Scientist: The target is the bacterial F0F1 ATP synthase subunit epsilon: MTLLLSVPTGVVLDVPVTKVSGESDRGSFTLLPRHADGAMLLRPGLLSYVGEDGAEVFVAVDEGVLVKAGEQVRVACMRAVVAGDLEGARSALARHLRERSEHERKARSVLMALEADVLRRLGELR

The starting binder is: MTDEEYKKIRKFLRKVVKYLQEHKDKYKSKEEFYKEMEKLAKKMKVSPEVRKTMELYLEALAVLFD

In silico complex, binder last:
Amino acid sequence: MTLLLSVPTGVVLDVPVTKVSGESDRGSFTLLPRHADGAMLLRPGLLSYVGEDGAEVFVAVDEGVLVKAGEQVRVACMRAVVAGDLEGARSALARHLRERSEHERKARSVLMALEADVLRRLGELR
Amino acid sequence: MTDEEYKKIRKFLRKVVKYLQEHKDKYKSKEEFYKEMEKLAKKMKVSPEVRKTMELYLEALAVLFD
Repeated sequence: MTLLLSVPTGVVLDVPVTKVSGESDRGSFTLLPRHADGAMLLRPGLLSYVGEDGAEVFVAVDEGVLVKAGEQVRVACMRAVVAGDLEGARSALARHLRERSEHERKARSVLMALEADVLRRLGELR
Repeated sequence: MTDEEYKKIRKFLRKVVKYLQEHKDKYKSKEEFYKEMEKLAKKMKVSPEVRKTMELYLEALAVLFD
């Protein structure tokens, strides 16, 4: 079984694997070579694979898609960071989530500044 | 990438995956799949950056038809 993981900037992983595990919108999953073909939506989370040498590798992924087609597993997502261990993968995931929350916070901040300006103007009309 | 563009990408991906799960036997070829997905993508009126990301997802999904 092979794992090809791509992001918009290019291919991140192209390796032989015996197992792929992760989190989909429908829950945790484990893919073995005989798993049925199909597609699933990945949540921001940890993906892992086991290489042919038995080593487990962790990948922090953003939202994306996983496709199983025969002996191929393809993953496409916005961002991915391959980590040397579980803690490194957790740190990369936390960074992904912080960056998304920062975008939402910045937008909310602009709205709050506009509201404050309106209230200040009303106070001046006294 | 803007927060609004990010939301459009997530919405597109969810629609495509849901459609494939509900109509598993509908598409007979990769070409038919791409034609239908191009119609969906055009309705969303997205930037070149967002379109590139959508194409990445479609390329991955298209292997189901090999």

Colleague: All structures and binding outcomes here are computed, with no measurements behind them.

Scientist: Does Y6V/R10K/L64M in the binder compromise recognition of the target?

Colleague: No, predicted recognition is about the same, so the starting design remains the parent. In helix 1, Val6 keeps Tyr6's contact with target Met78 but loses Arg100, and Lys10 preserves Arg10's salt bridge to target Glu63. In helix 3, Met64 retains target Val67 but loses Gly38.

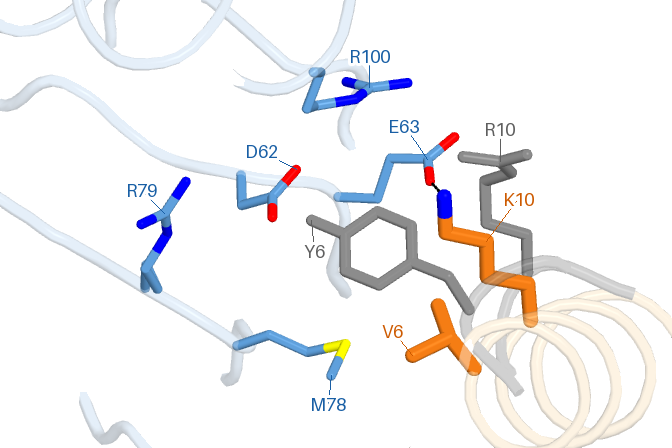
R10K and Y6V near target Glu63, Met78 and Arg100, with old side chains gray, new ones orange and target residues blue. Only one of the repeated predictions is pictured each time, with dashes for its possible hydrogen bonds; the text goes by what most predictions agree on, which may be fewer bonds.

Scientist: Does L56Q/L61F weaken or strengthen the association?

Colleague: Neither, by prediction, so the parent stays. In helix 3, Leu56 rests against target Ser6, Val7, Pro8 and Ala76, whereas polar Gln56 only grazes Pro8. Phe61 adds target Ala39 to Leu61's contacts with Val65 and Val67, perhaps offsetting that loss.

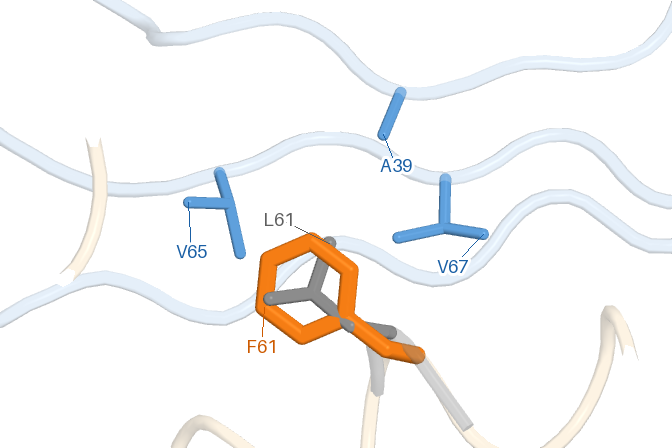
L61F beside target Ala39, Val65 and Val67.

Scientist: Is R10S/V63Y a stronger binder than the parent?

Colleague: Yes, it is predicted to be stronger and becomes the parent. Ser10 replaces the salt bridge to target Glu63 with a hydrogen bond and removes a positive charge near Arg100. In helix 3, Tyr63 keeps target Arg74 while giving up Val63's contacts with Val67 and Ala69. An aromatic ring can suit arginine's flat end, but either mutation could be responsible.

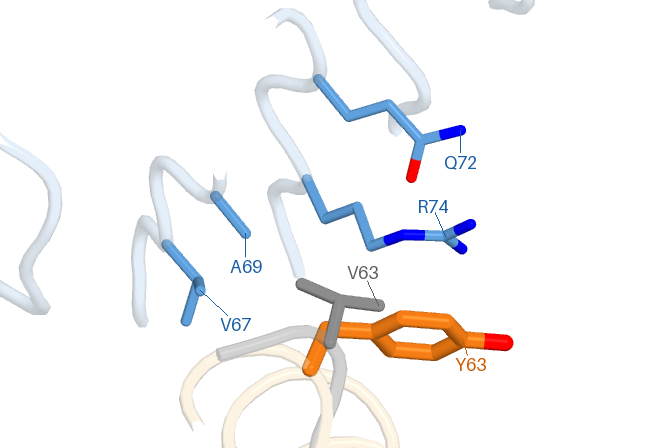
V63Y with target Val67, Ala69, Gln72 and Arg74.

Scientist: Does K7S/A60V/L61A compromise recognition?

Colleague: No, modelled recognition improves, and all three carry forward. Ser7 removes helix 1's positive charge near target Arg108. In helix 3, Ala60 hardly reaches the target, while Val60 sits against its Val65, Arg74, Val75 and Ala76. Ala61 withdraws to a faint contact with target Val67. Better filling and less repulsion are both plausible causes.

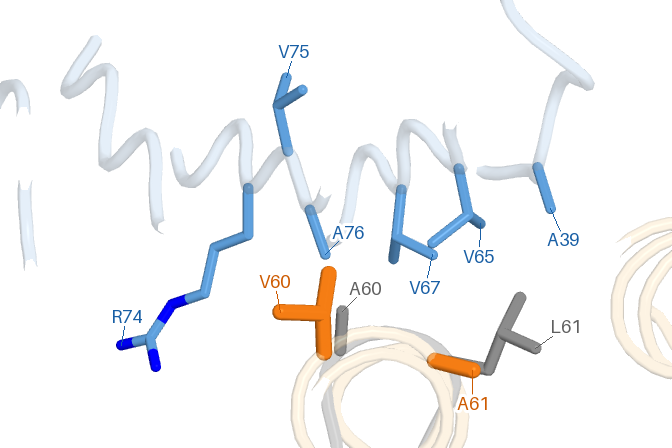
A60V and L61A facing target Val65, Val67, Arg74, Val75 and Ala76.

Scientist: Does L13M/L20I/Y63D weaken or strengthen the association?

Colleague: It greatly weakens the predicted association and is dropped. In helix 1, Met13 loses Leu13's contacts with target Leu41 and Val65, while Ile20 still touches Ala39. Asp63 trades the ring's packing for a salt bridge to target Arg74, and binder Gln21 loses its hydrogen bond to the target's Ala39 backbone. The new charge pair apparently cannot cover these losses.

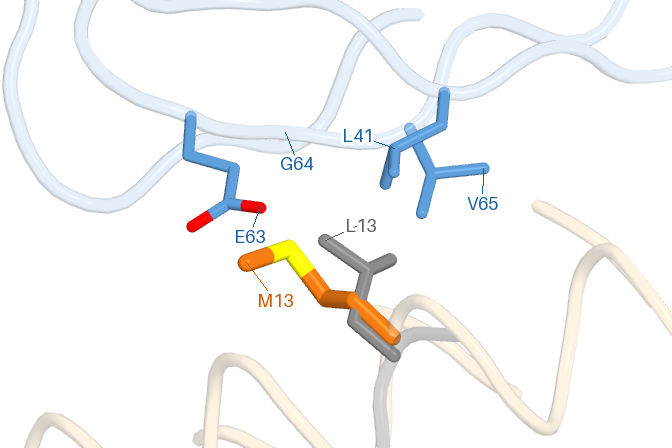
L13M among target Leu41, Glu63, Gly64 and Val65.

Scientist: Is S10R a stronger binder than the parent?

Colleague: No, it is computed to be about equivalent, so Ser10 stays. Arg10 swaps the hydrogen bond to target Glu63 for a salt bridge to Glu104, but approaches positive Arg100. This neutral reversal suggests Tyr63 drove the R10S/V63Y gain, although the background has changed.

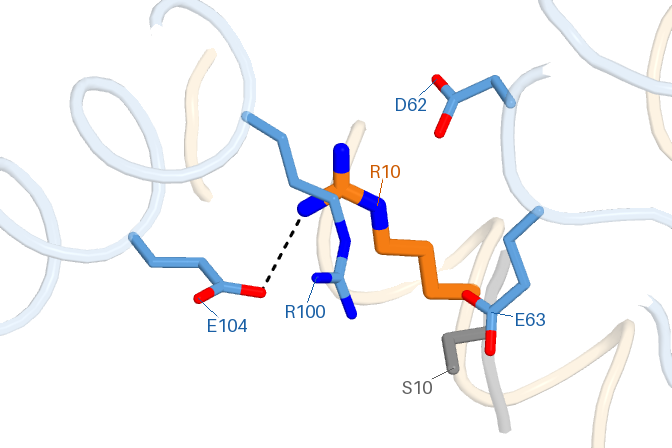
S10R near target Glu63, Arg100 and Glu104.

Scientist: Does L56F compromise recognition?

Colleague: No, predicted recognition improves, giving a new parent. Phe56 meets the same target residues as leucine, Ser6, Val7, Pro8 and Ala76, and its broad ring may cover them better. Binder Tyr57 and Lys24 also gain hydrogen bonds to the target backbone, at Glu63 and Asp37 respectively.

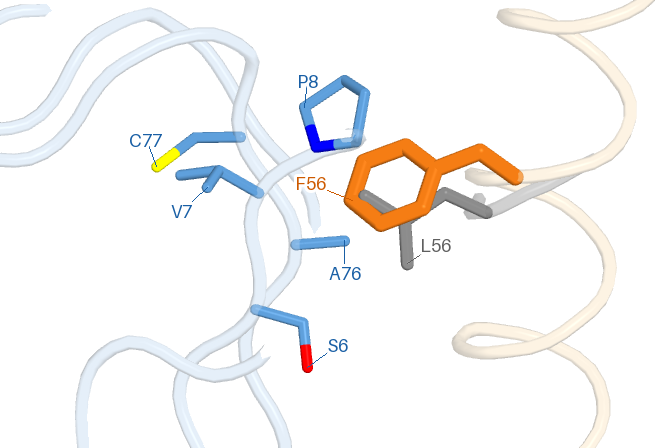
L56F against target Ser6, Val7, Pro8 and Ala76.

Scientist: Does F56I weaken or strengthen the association?

Colleague: It weakens it in the model, so Phe56 stays. Ile56 loses target Ser6, and binder Tyr57 loses its backbone hydrogen bond to target Glu63. Both side chains are hydrophobic, so the ring's size and shape probably matter.

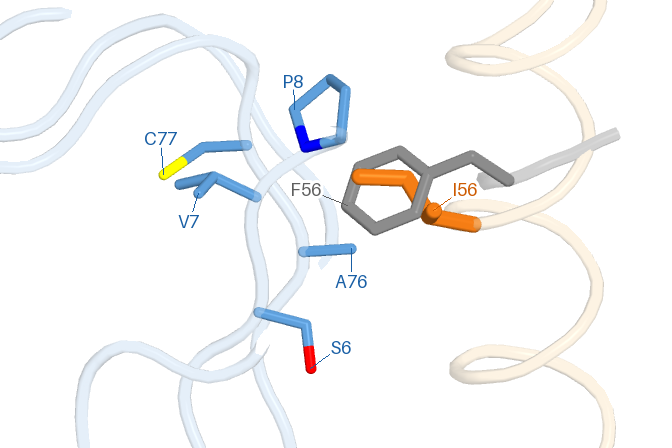
F56I beside target Ser6, Val7, Pro8 and Ala76.

Scientist: Is D3S/S7I a stronger binder than the parent?

Colleague: No, it is expected to be comparable and isn't kept. Neither helix 1 position has a steady contact in the parent. Ser3 now hydrogen-bonds to target His103 and Ile7 brushes Glu104 and Ala107, but binder Tyr57 loses its hydrogen bond. These peripheral additions seem to offer little.

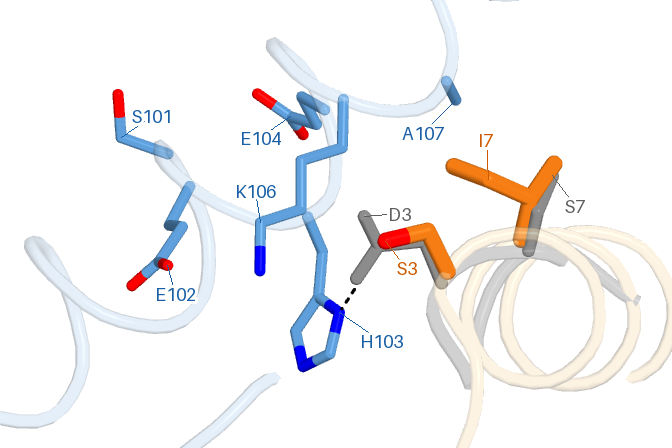
D3S and S7I near target His103, Glu104 and Ala107.

Scientist: Does L13F/L64G compromise recognition?

Colleague: Yes, predicted recognition is severely compromised, with no reliable bound arrangement, so the parent stays. Leu13 normally nestles against target Leu41, Glu63, Gly64 and Val65, and Leu64 against Gly38 and Val67. Phenylalanine might crowd the first site, while glycine empties the second and may loosen helix 3. Either could be the cause.

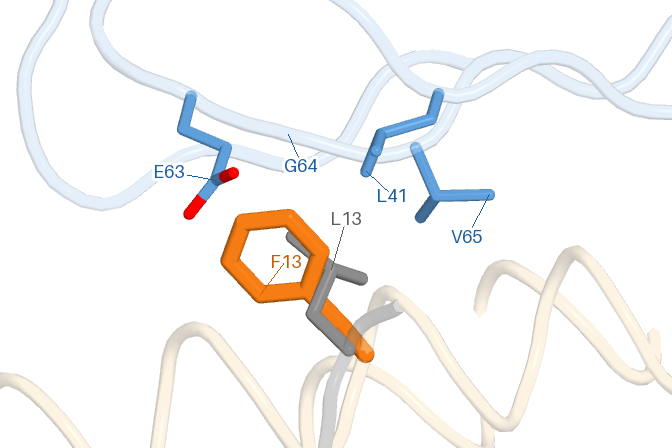
L13F, laid onto the parent's pose, with target Leu41, Glu63, Gly64 and Val65.

Scientist: Does V60T weaken or strengthen the association?

Colleague: Neither, as modelled, so Val60 stays. Threonine has nearly valine's shape, keeping target Arg74 and Ala76 and adding Val65 and Val75. The site appears to tolerate a hydroxyl on a small branched side chain.

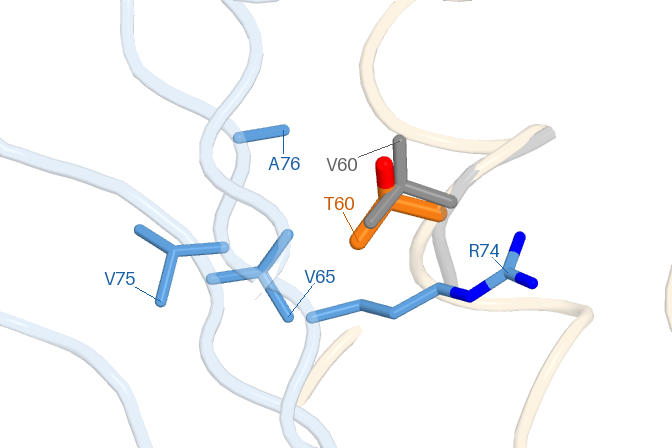
V60T facing target Val65, Arg74, Val75 and Ala76.

Scientist: Is Q21E/K45R/F56E a stronger binder than the parent?

Colleague: No, it is predicted to be far weaker and is discarded. In helix 1, Glu21 exchanges the hydrogen bond to the target's Ala39 backbone for a salt bridge to Arg26. Loop position 45 makes no lasting contact either way. Glu56 abandons the ring's patch, only skimming target Pro8. A charge probably suits that largely nonpolar surface poorly, though Glu21 may share the blame.

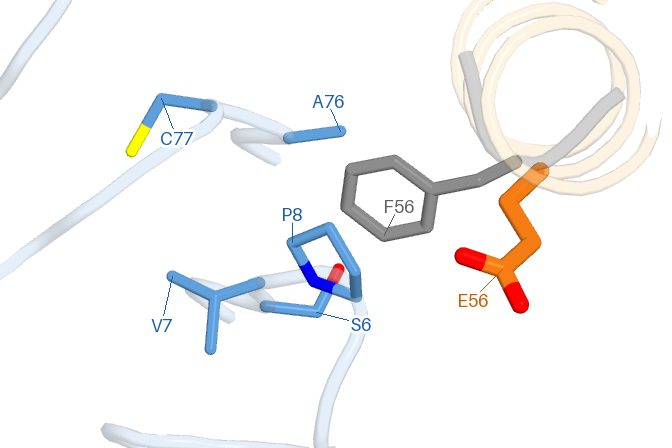
F56E near target Ser6, Val7, Pro8 and Ala76.

Scientist: Does D3E/V17L/Y63D compromise recognition?

Colleague: Yes, computed recognition falls sharply, and the parent stays. Glu3 just reaches target Glu104. In helix 1, Leu17 keeps Val17's contacts with target Met40 and Leu41 but trades Val65 for Ala39. Asp63 pairs with target Arg74, losing the ring's contacts with Ala69 and Gln72. Both Asp63 mutants fare badly and lose binder Gln21's hydrogen bond, casting suspicion on aspartate without isolating it.

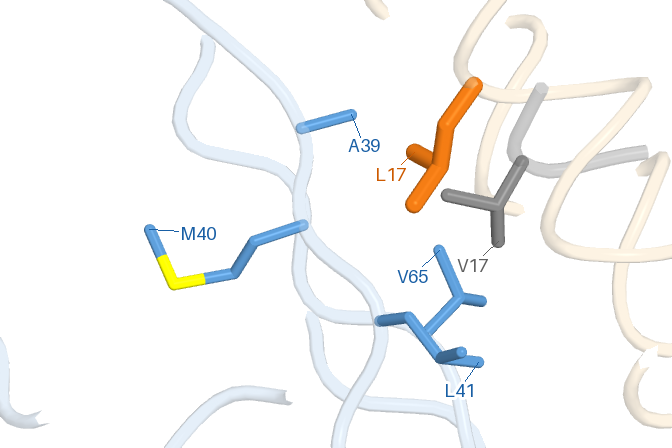
V17L beside target Ala39, Met40, Leu41 and Val65.

Scientist: Does Y6R/Q21N/V60T weaken or strengthen the association?

Colleague: It strengthens the predicted association and becomes the parent. Tyr6 has no stable contact by now, whereas Arg6 forms a salt bridge to target Glu104, despite nearby Arg100. Shorter Asn21 keeps the hydrogen bond to target Ala39 and also rests against it. Thr60 adds target Val75. Since V60T alone is neutral, the gain probably involves Arg6, Asn21 or both.

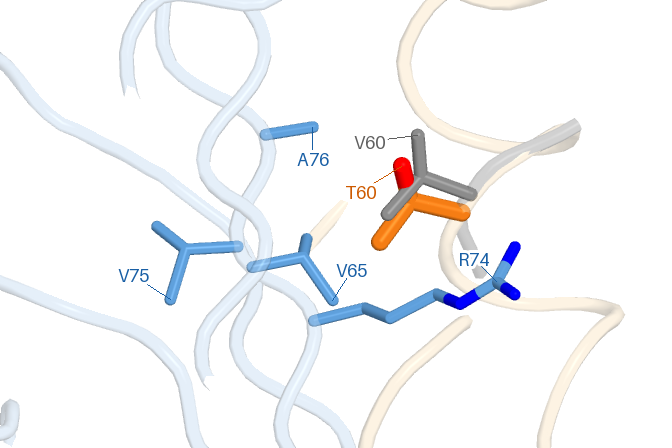
V60T with target Val65, Arg74, Val75 and Ala76.

Scientist: Is D3E a stronger binder than the parent?

Colleague: No, the prediction is about the same, so Asp3 stays. Aspartate lies near the target's negative Glu104, and the longer glutamate touches it while keeping the same charge.

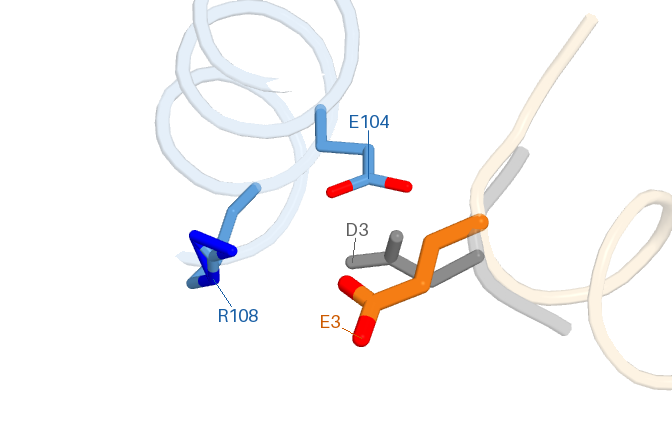
D3E near target Glu104 and Arg108.

Scientist: Does K24V/A61R/L64I compromise recognition?

Colleague: Yes, modelled recognition is much poorer, and the mutant is dropped. In the loop, Val24 touches target Asp37 but cannot make lysine's hydrogen bond to its backbone. Arg61 presses a charged side chain against target Val65 and Val67, which alanine only grazes. Ile64 keeps target Val67 but loses Gly38, and binder Thr60 loses target Arg74 and Val75. Arginine may disturb helix 3's seating, though the mutations aren't separated.

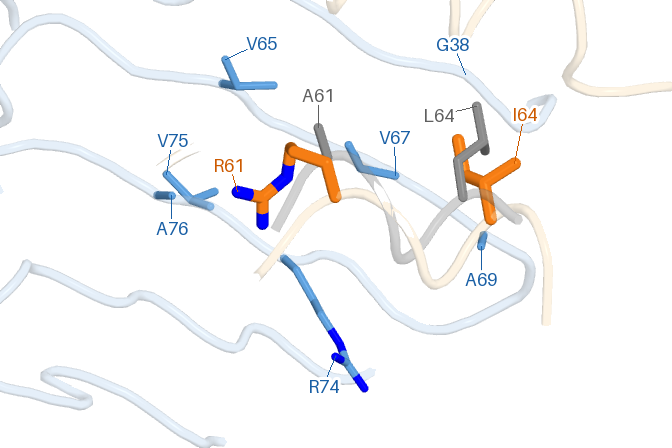
L64I and A61R near target Gly38, Val65, Val67 and Arg74.

Scientist: Which design is best overall?

Colleague: The parent produced by Y6R/Q21N/V60T, predicted to bind far better than the start. Altogether it carries Y6R/K7S/R10S/Q21N/L56F/A60T/L61A/V63Y: MTDEERSKISKFLRKVVKYLNEHKDKYKSKEEFYKEMEKLAKKMKVSPEVRKTMEFYLETAAYLFD

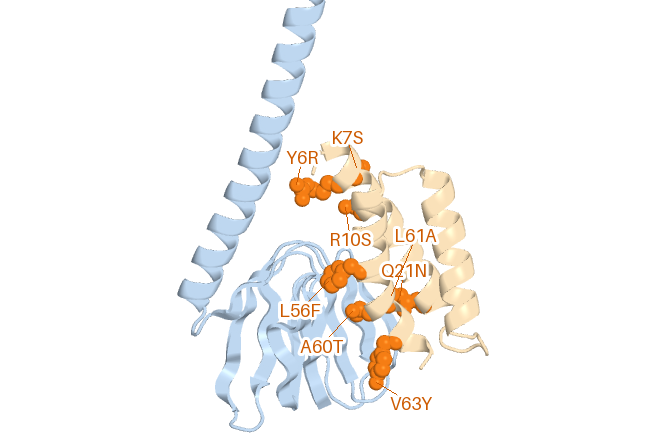
The final complex, with the target pale blue, the binder pale orange and side chains that differ from the start as orange spheres.

Scientist: What does this target want from a binder?

Colleague: The predictions favor mostly uncharged side chains against its strands. In helix 3, that means Phe56 over target Ser6 to Pro8, valine or threonine at 60 against Arg74 to Ala76, and Tyr63 beside Arg74. Binder Tyr57 and Leu64 complete that face, although Tyr57 is never varied. In helix 1, Leu13 and Val17 cover target Leu41 and Val65.

Polar groups fit around this core, with Asn21 and Lys24 bonding to the target backbone and Arg6 pairing with target Glu104. Binder positions 3 and 10 tolerate the substitutions tried.

Isoleucine at 56 is disfavored on its own. Charges at 56, 61 or 63, larger side chains at 13 or 17, and glycine or isoleucine at 64 also look worth avoiding, though that evidence comes only from combined mutations.